User: A valine sits exposed among the glutamates of a helix in my target, a cysteine-rich secretory protein family protein from Demequina. I want to understand how a nanobody fits this site.

The target sequence: MLRRLAGLVATAALLAGCSSTPPPPDELAQEMFDLANEERVAQGVEPVEWSDCLEEKAADRAEPFIDDPDLEHETLMSSCHEGAKAGENLARSNLSAAEVVEAWMNSAGHRANLLDADFTIGAVTCVLADPGPEGEDSGMRACSFLYEGESPE

The starting nanobody: EVQLVESGGGLVQPGGSLRLSCAASGVTSNPVALGWFRQAPGKGREFVATHFVRGDTVRTNYADSVKGRFTISRDNAGNSVYLQMNSLRAEDTAVYYCLFLVREGPPKPRYRAYWGQGTQVTVSS

Computed backbone of the complex, before any changes:
Amino acid sequence: MLRRLAGLVATAALLAGCSSTPPPPDELAQEMFDLANEERVAQGVEPVEWSDCLEEKAADRAEPFIDDPDLEHETLMSSCHEGAKAGENLARSNLSAAEVVEAWMNSAGHRANLLDADFTIGAVTCVLADPGPEGEDSGMRACSFLYEGESPE
Amino acid sequence: EVQLVESGGGLVQPGGSLRLSCAASGVTSNPVALGWFRQAPGKGREFVATHFVRGDTVRTNYADSVKGRFTISRDNAGNSVYLQMNSLRAEDTAVYYCLFLVREGPPKPRYRAYWGQGTQVTVSS
Repeated sequence: MLRRLAGLVATAALLAGCSSTPPPPDELAQEMFDLANEERVAQGVEPVEWSDCLEEKAADRAEPFIDDPDLEHETLMSSCHEGAKAGENLARSNLSAAEVVEAWMNSAGHRANLLDADFTIGAVTCVLADPGPEGEDSGMRACSFLYEGESPE
Repeated sequence: EVQLVESGGGLVQPGGSLRLSCAASGVTSNPVALGWFRQAPGKGREFVATHFVRGDTVRTNYADSVKGRFTISRDNAGNSVYLQMNSLRAEDTAVYYCLFLVREGPPKPRYRAYWGQGTQVTVSS
């Protein structure tokens, strides 16, 4: 029932030099959600609906990674649709939304969540990660994409 | 209230053609994706075709079973989507549903999927 996925996205942008700074976390999250649904539909899977409940839970899932890139993935329990199948894709990177979604599609576990037809709702929350000594935006983002299906009967 | 209405279904012989239309009302922003899915009796809903517009980029995707026979298109306003179905086969028999994927906002944009009520296509001799 529960899926546990650890999503670490390598920081490829450092090898490509100084590319543009990623968008603010809220814009990044919305772009990731949009692109994931575009990919679901392109692969013949119905899009998920945004869930305000999952948005709050995704914030809780992303926050531990702000200062700790190696924090282990905690067991995911459904919390918005009681007893439902749940999934999570995590990312910690300075990549664009398109690059993160592409990386998820190239990772078997992340791709399985992203394309799972049993999921009906989803949400993404991103937060600033690795802030500078004065709290400066380093360009690093920690994001959690949560999915849930329907409660079993 | 957003409503999608499919039309153009019917009974047709194998090898024939049909053109499905889907008209949207109540949509307040341009859809980011338009598509067609179908459901045959006793089966799950199956992907047929999608049309994505993202900035200047346009992507069109088809299920392998319909490539070369079906063509998805839309009007310039984005309020209608069409499916031209040629060389129809018995296995194309299904209820066809259109999909509009709309990004709604502000203040906090939400991604919303709208489905039509379906139109029956029956391919039988």

Expert: Every structure and binding effect here is predicted from computer-generated interfaces, not measured. Each step is compared with the baseline, meaning the best design so far.

User: In the binder's CDR3, K108 forms a salt bridge with target E55, and P109 grazes target Q30. What happens to affinity with K108R/P109G?

Expert: Predicted affinity falls, so the starting design remains the baseline. The variant has no reliable pose. Trading proline for glycine may loosen the loop, but the two changes can't be separated.

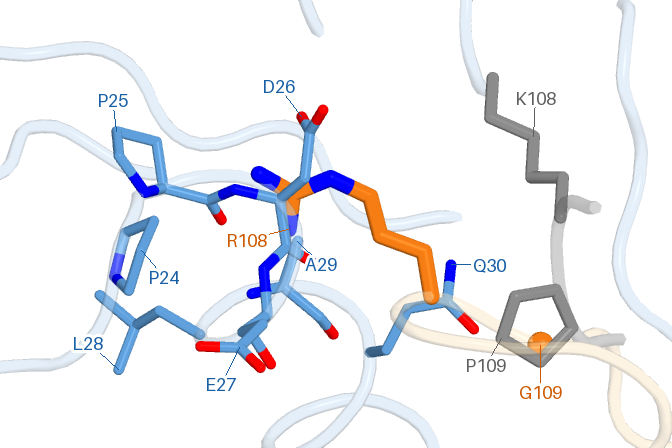
K108R/P109G is overlaid on the earlier pose near target P24 to Q30, with old side chains gray, new ones orange and target residues blue. Each close-up shows one of several predicted models, with close polar atoms joined by dashes; the description keeps to bonds found in a majority of the models.

User: Binder L99, in CDR3, rests against target V41, that exposed valine. Is L99F a stronger or weaker binder than the baseline?

Expert: Weaker, by prediction, and it isn't kept. Its placement is uncertain, but a rigid aromatic ring may fit poorly where leucine meets the valine.

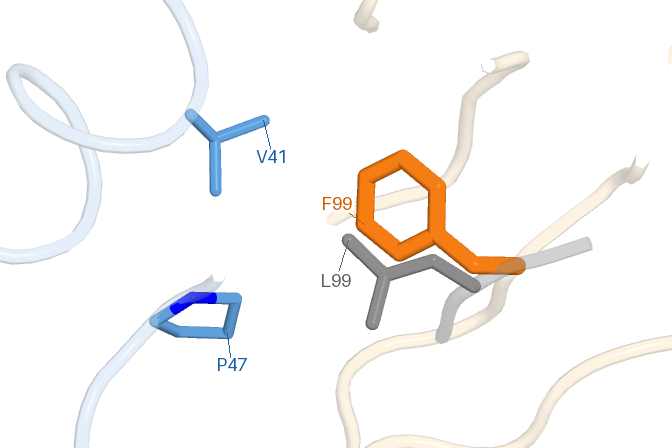
L99F is shown with target V41 and P47.

User: Binder V32, in CDR1, has no steady target contact, and P109 only brushes target Q30. Would ordering V32N/P109N give me a better binder?

Expert: Yes, a far better one is predicted, and it becomes the baseline. The asparagines make only light contact, N32 with target E38 and N109 with target Q30 and D34. Elsewhere, binder F37, L101 and R110 gain packing against target E46, N37 and F33, respectively. Binder K108 and R110 lose their salt bridges to target E55, and binder A113 loses a backbone hydrogen bond to target E49. The benefit may come from this resettling, though neither change can be credited alone.

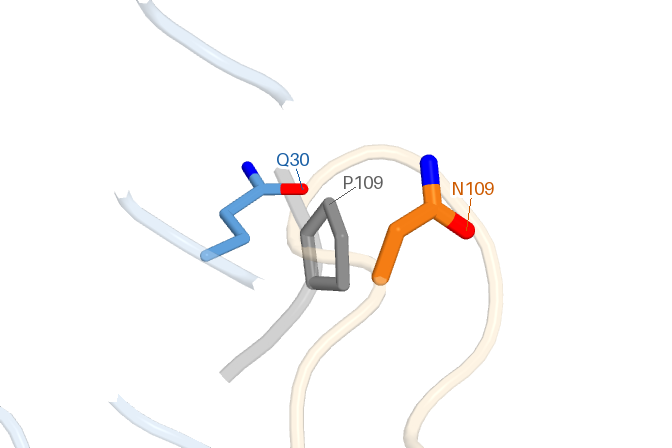
P109N is shown with target Q30.

User: Binder K108 now makes a backbone hydrogen bond to target Q30. Does K108G reduce binding?

Expert: Yes, it sharply reduces predicted binding, so lysine stays. Glycine only skims Q30, without the hydrogen bond. Its flexibility may let the loop stray from a useful shape.

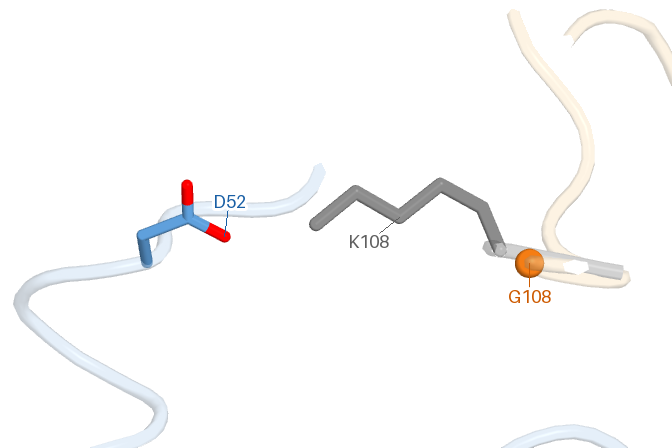
K108G is shown with target D52.

User: Binder F52, in CDR2, lies against target E38 and A42. Does F52K favor or disfavor binding?

Expert: It strongly disfavors binding in the model and is discarded. No dependable pose emerges. Although the helix is acidic, this spot may need nonpolar packing more than a positive charge.

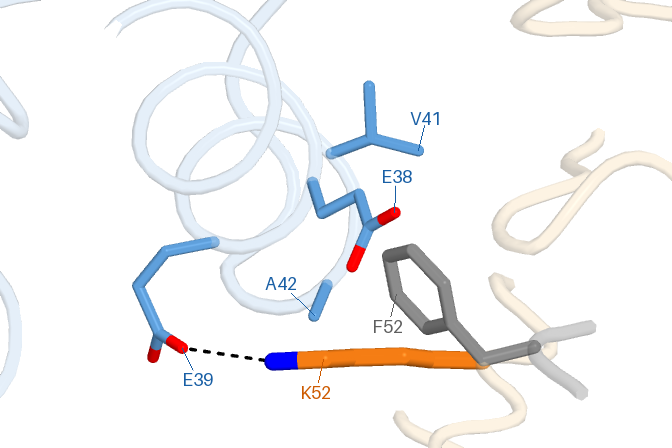
F52K is shown with target E38, E39, V41 and A42.

User: Binder T50, also in CDR2, sits against target V41. If I drop T50N from my panel, would I miss a better binder?

Expert: No, drop it; predicted binding declines steeply. Asparagine still touches V41 and hydrogen-bonds to its backbone, while binder R110 loses its packing on target F33. These contacts don't readily explain so large a decline.

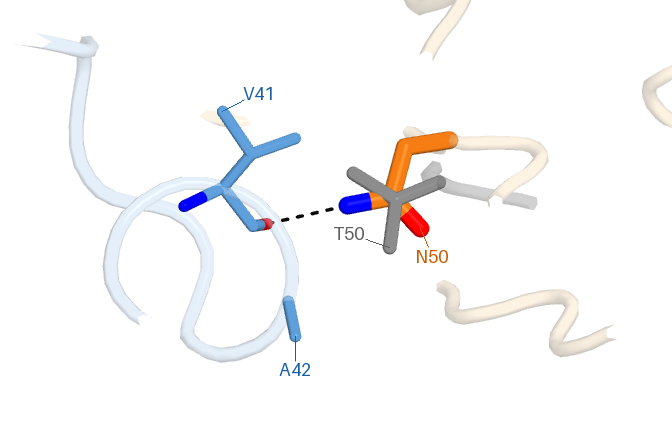
T50N is shown with target V41 and A42.

User: Binder L101, in CDR3, nestles among target N37, V41 and P47. What does L101H do to affinity?

Expert: Computed affinity falls a long way, and leucine stays. The variant can't be placed reliably, but a polar ring probably suits the nonpolar valine and proline poorly.

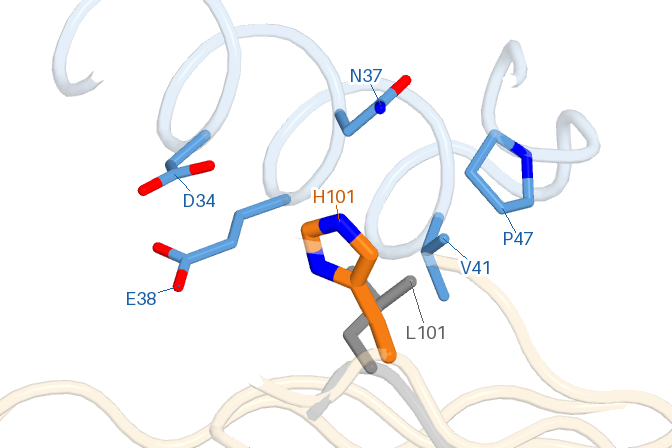
L101H is shown with target D34, N37, E38, V41 and P47.

User: Back at binder T50, against target V41, is T50E stronger or weaker than the baseline?

Expert: It is predicted to be much weaker and is set aside. There is no trustworthy pose to inspect. Glutamate would bring a longer, negatively charged side chain to a nonpolar contact on an acidic helix, which is plausibly costly.

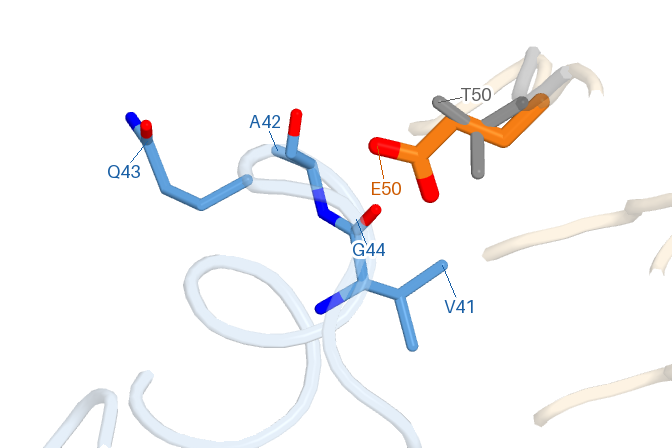
T50E is overlaid on the earlier pose beside target V41, A42, Q43 and G44.

User: In this baseline, binder L99 touches both V41 and P47 of the target. Would ordering L99A get me a better binder?

Expert: No, expect a far worse one, so L99 remains. The pose is unresolved, but alanine is probably too short to cover those residues. With phenylalanine also losing earlier, the space appears to suit leucine's size and shape.

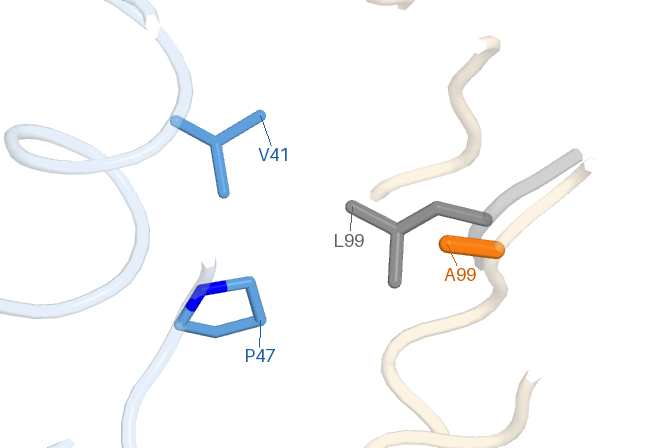
L99A is shown with target V41 and P47.

User: Binder R54, in CDR2, forms a salt bridge with target E38. Does R54M reduce binding?

Expert: Yes, modelled binding drops greatly, and arginine is retained. The new contacts are uncertain, but methionine is uncharged and cannot form that salt bridge, a likely reason for the loss.

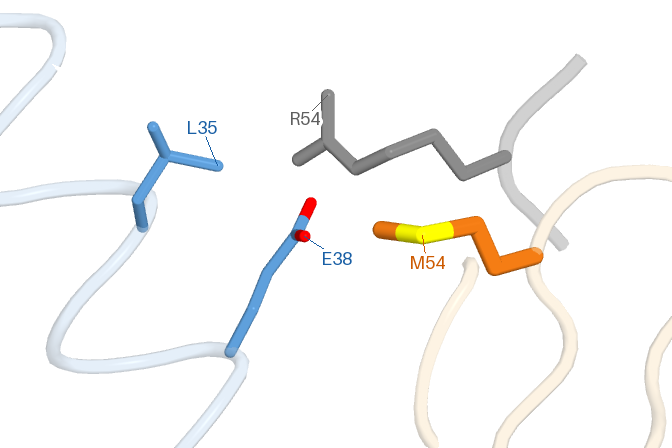
R54M is shown with target L35 and E38.

User: Binder L101 contacts target N37, V41 and P47. Binder Y111, also in CDR3, lies against target D34 and E38, with a backbone hydrogen bond to D34 and another hydrogen bond to E38. Comment on whether L101I/Y111H favors binding.

Expert: It disfavors binding in the prediction, so the baseline stands. Isoleucine keeps leucine's partners and adds E38. Histidine touches and hydrogen-bonds to D34 but loses E38, and binder R110 comes off target F33. Tyrosine's longer reach may matter, though this step isolates neither change.

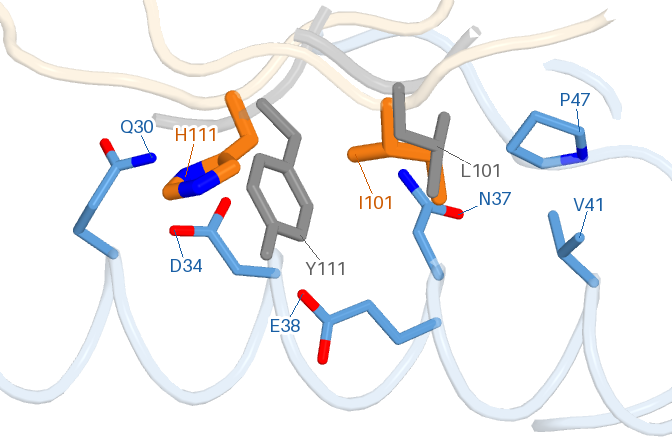
L101I/Y111H is shown with target Q30, D34, N37, E38, V41 and P47.

User: Binder R110, in CDR3, leans on target Q30, F33 and W50. I'm tempted to drop R110V. Would I miss a better binder?

Expert: Yes, keep it; it is predicted to bind better and becomes the baseline. Valine touches the same residues. Binder K108 now lies against target W50 and regains its salt bridge with target E55, while binder F37 loses contact with target G44. A compact nonpolar side chain seems sufficient for this aromatic patch and may leave room for the lysine.

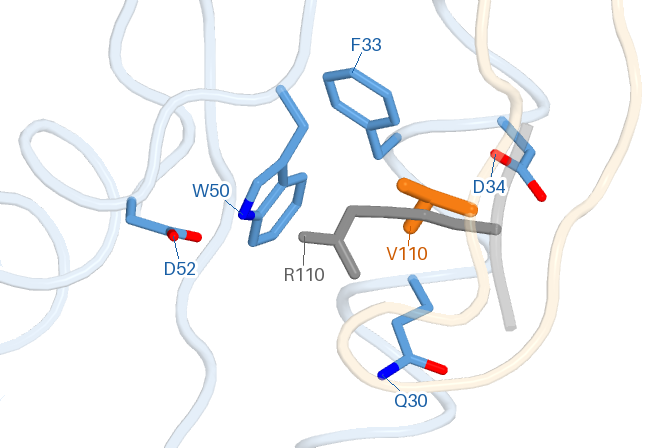
R110V is shown with target Q30, F33, D34, W50 and D52.

User: Binder R103, in CDR3, makes a salt bridge with target D34. What happens to affinity when R103Y is introduced?

Expert: Predicted affinity falls sharply, and the change isn't carried forward. No convincing pose results, but losing the positive partner for D34 is a plausible cause.

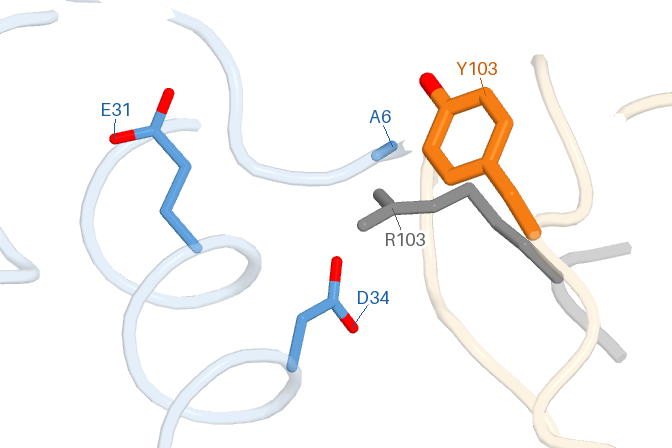
R103Y is shown with target A6, E31 and D34.

User: With binder T50 on target V41 and binder R103 paired with target D34, is T50Y/R103N stronger or weaker than the baseline?

Expert: Much weaker, as computed, so neither change is kept. The binding geometry is uncertain. Tyrosine may crowd V41, and asparagine removes the charge facing D34; either or both could be responsible.

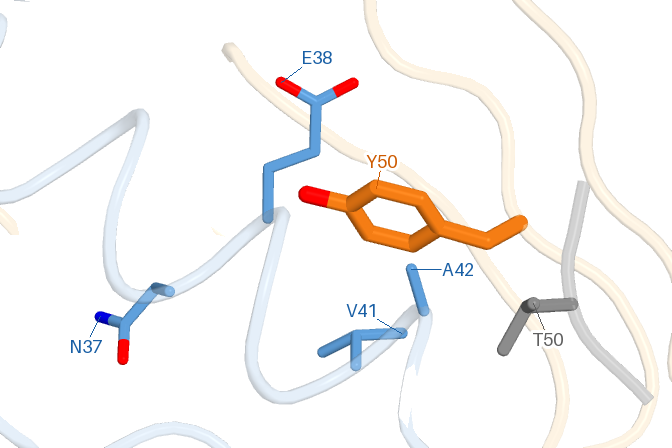
T50Y is shown with target N37, E38, V41 and A42.

User: Binder F52 now covers target E38, V41 and A42. Would ordering F52V give me a better binder than I have?

Expert: Yes, a better binder is predicted, and it becomes the baseline. Valine keeps those contacts, binder N32 gains a hydrogen bond to target E38, and binder F37 returns to target G44. Given the loss with lysine, the position seems to prefer a nonpolar side chain, and a smaller one may let its neighbors settle closer.

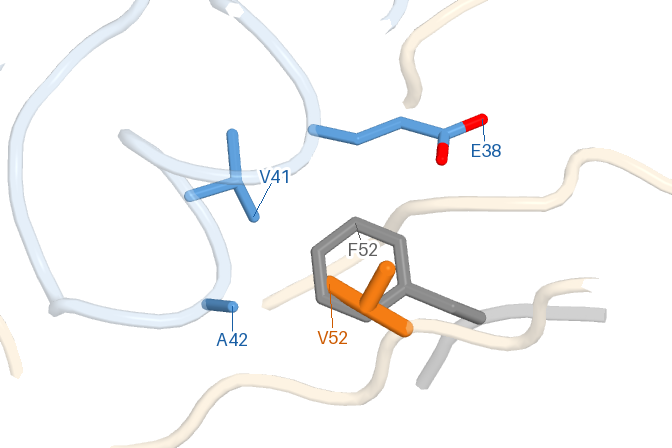
F52V is shown with target E38, V41 and A42.

User: Which design is best overall?

Expert: The one carrying V32N/F52V/P109N/R110V. It is predicted to bind far better than the starting nanobody, and its interface is modelled with confidence.

Its sequence: EVQLVESGGGLVQPGGSLRLSCAASGVTSNPNALGWFRQAPGKGREFVATHVVRGDTVRTNYADSVKGRFTISRDNAGNSVYLQMNSLRAEDTAVYYCLFLVREGPPKNVYRAYWGQGTQVTVSS

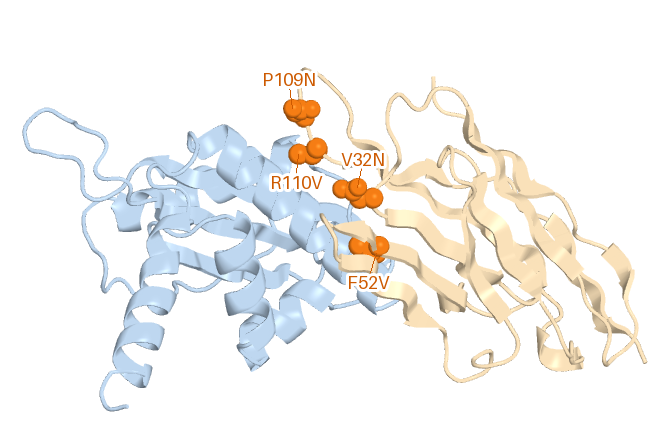
The final complex shows the target in pale blue and the binder in pale orange, with side chains that differ from the start as orange spheres.

User: What does this target want from a binder?

Expert: The predictions favor a closely fitted, mostly nonpolar cover over target V41, made by binder A33, T50, V52, L99 and L101, with the leucines also reaching target P47. Leucine beats both a larger and a smaller residue at binder position 99, threonine beats asparagine and glutamate at 50, and valine beats phenylalanine at 52. Valine at binder position 110 likewise suits the patch formed by target F33 and W50.

Around that center, they favor positive and hydrogen-bonding partners for the target's acidic residues. Binder R54, R103 and K108 pair with target E38, D34 and E55, respectively, and binder N32 and Y111 hydrogen-bond to target E38. Binder R59 pairs with target E39, and framework residues F37, R45, F47 and W115 meet the target loop from G44 to E46, though no step tests these positions.

The predictions argue against putting lysine at binder position 52 or histidine at 101, removing the charge at 54 or 103, or placing glycine at 108. They favor keeping the center snug and uncharged, with positive charges at its rim.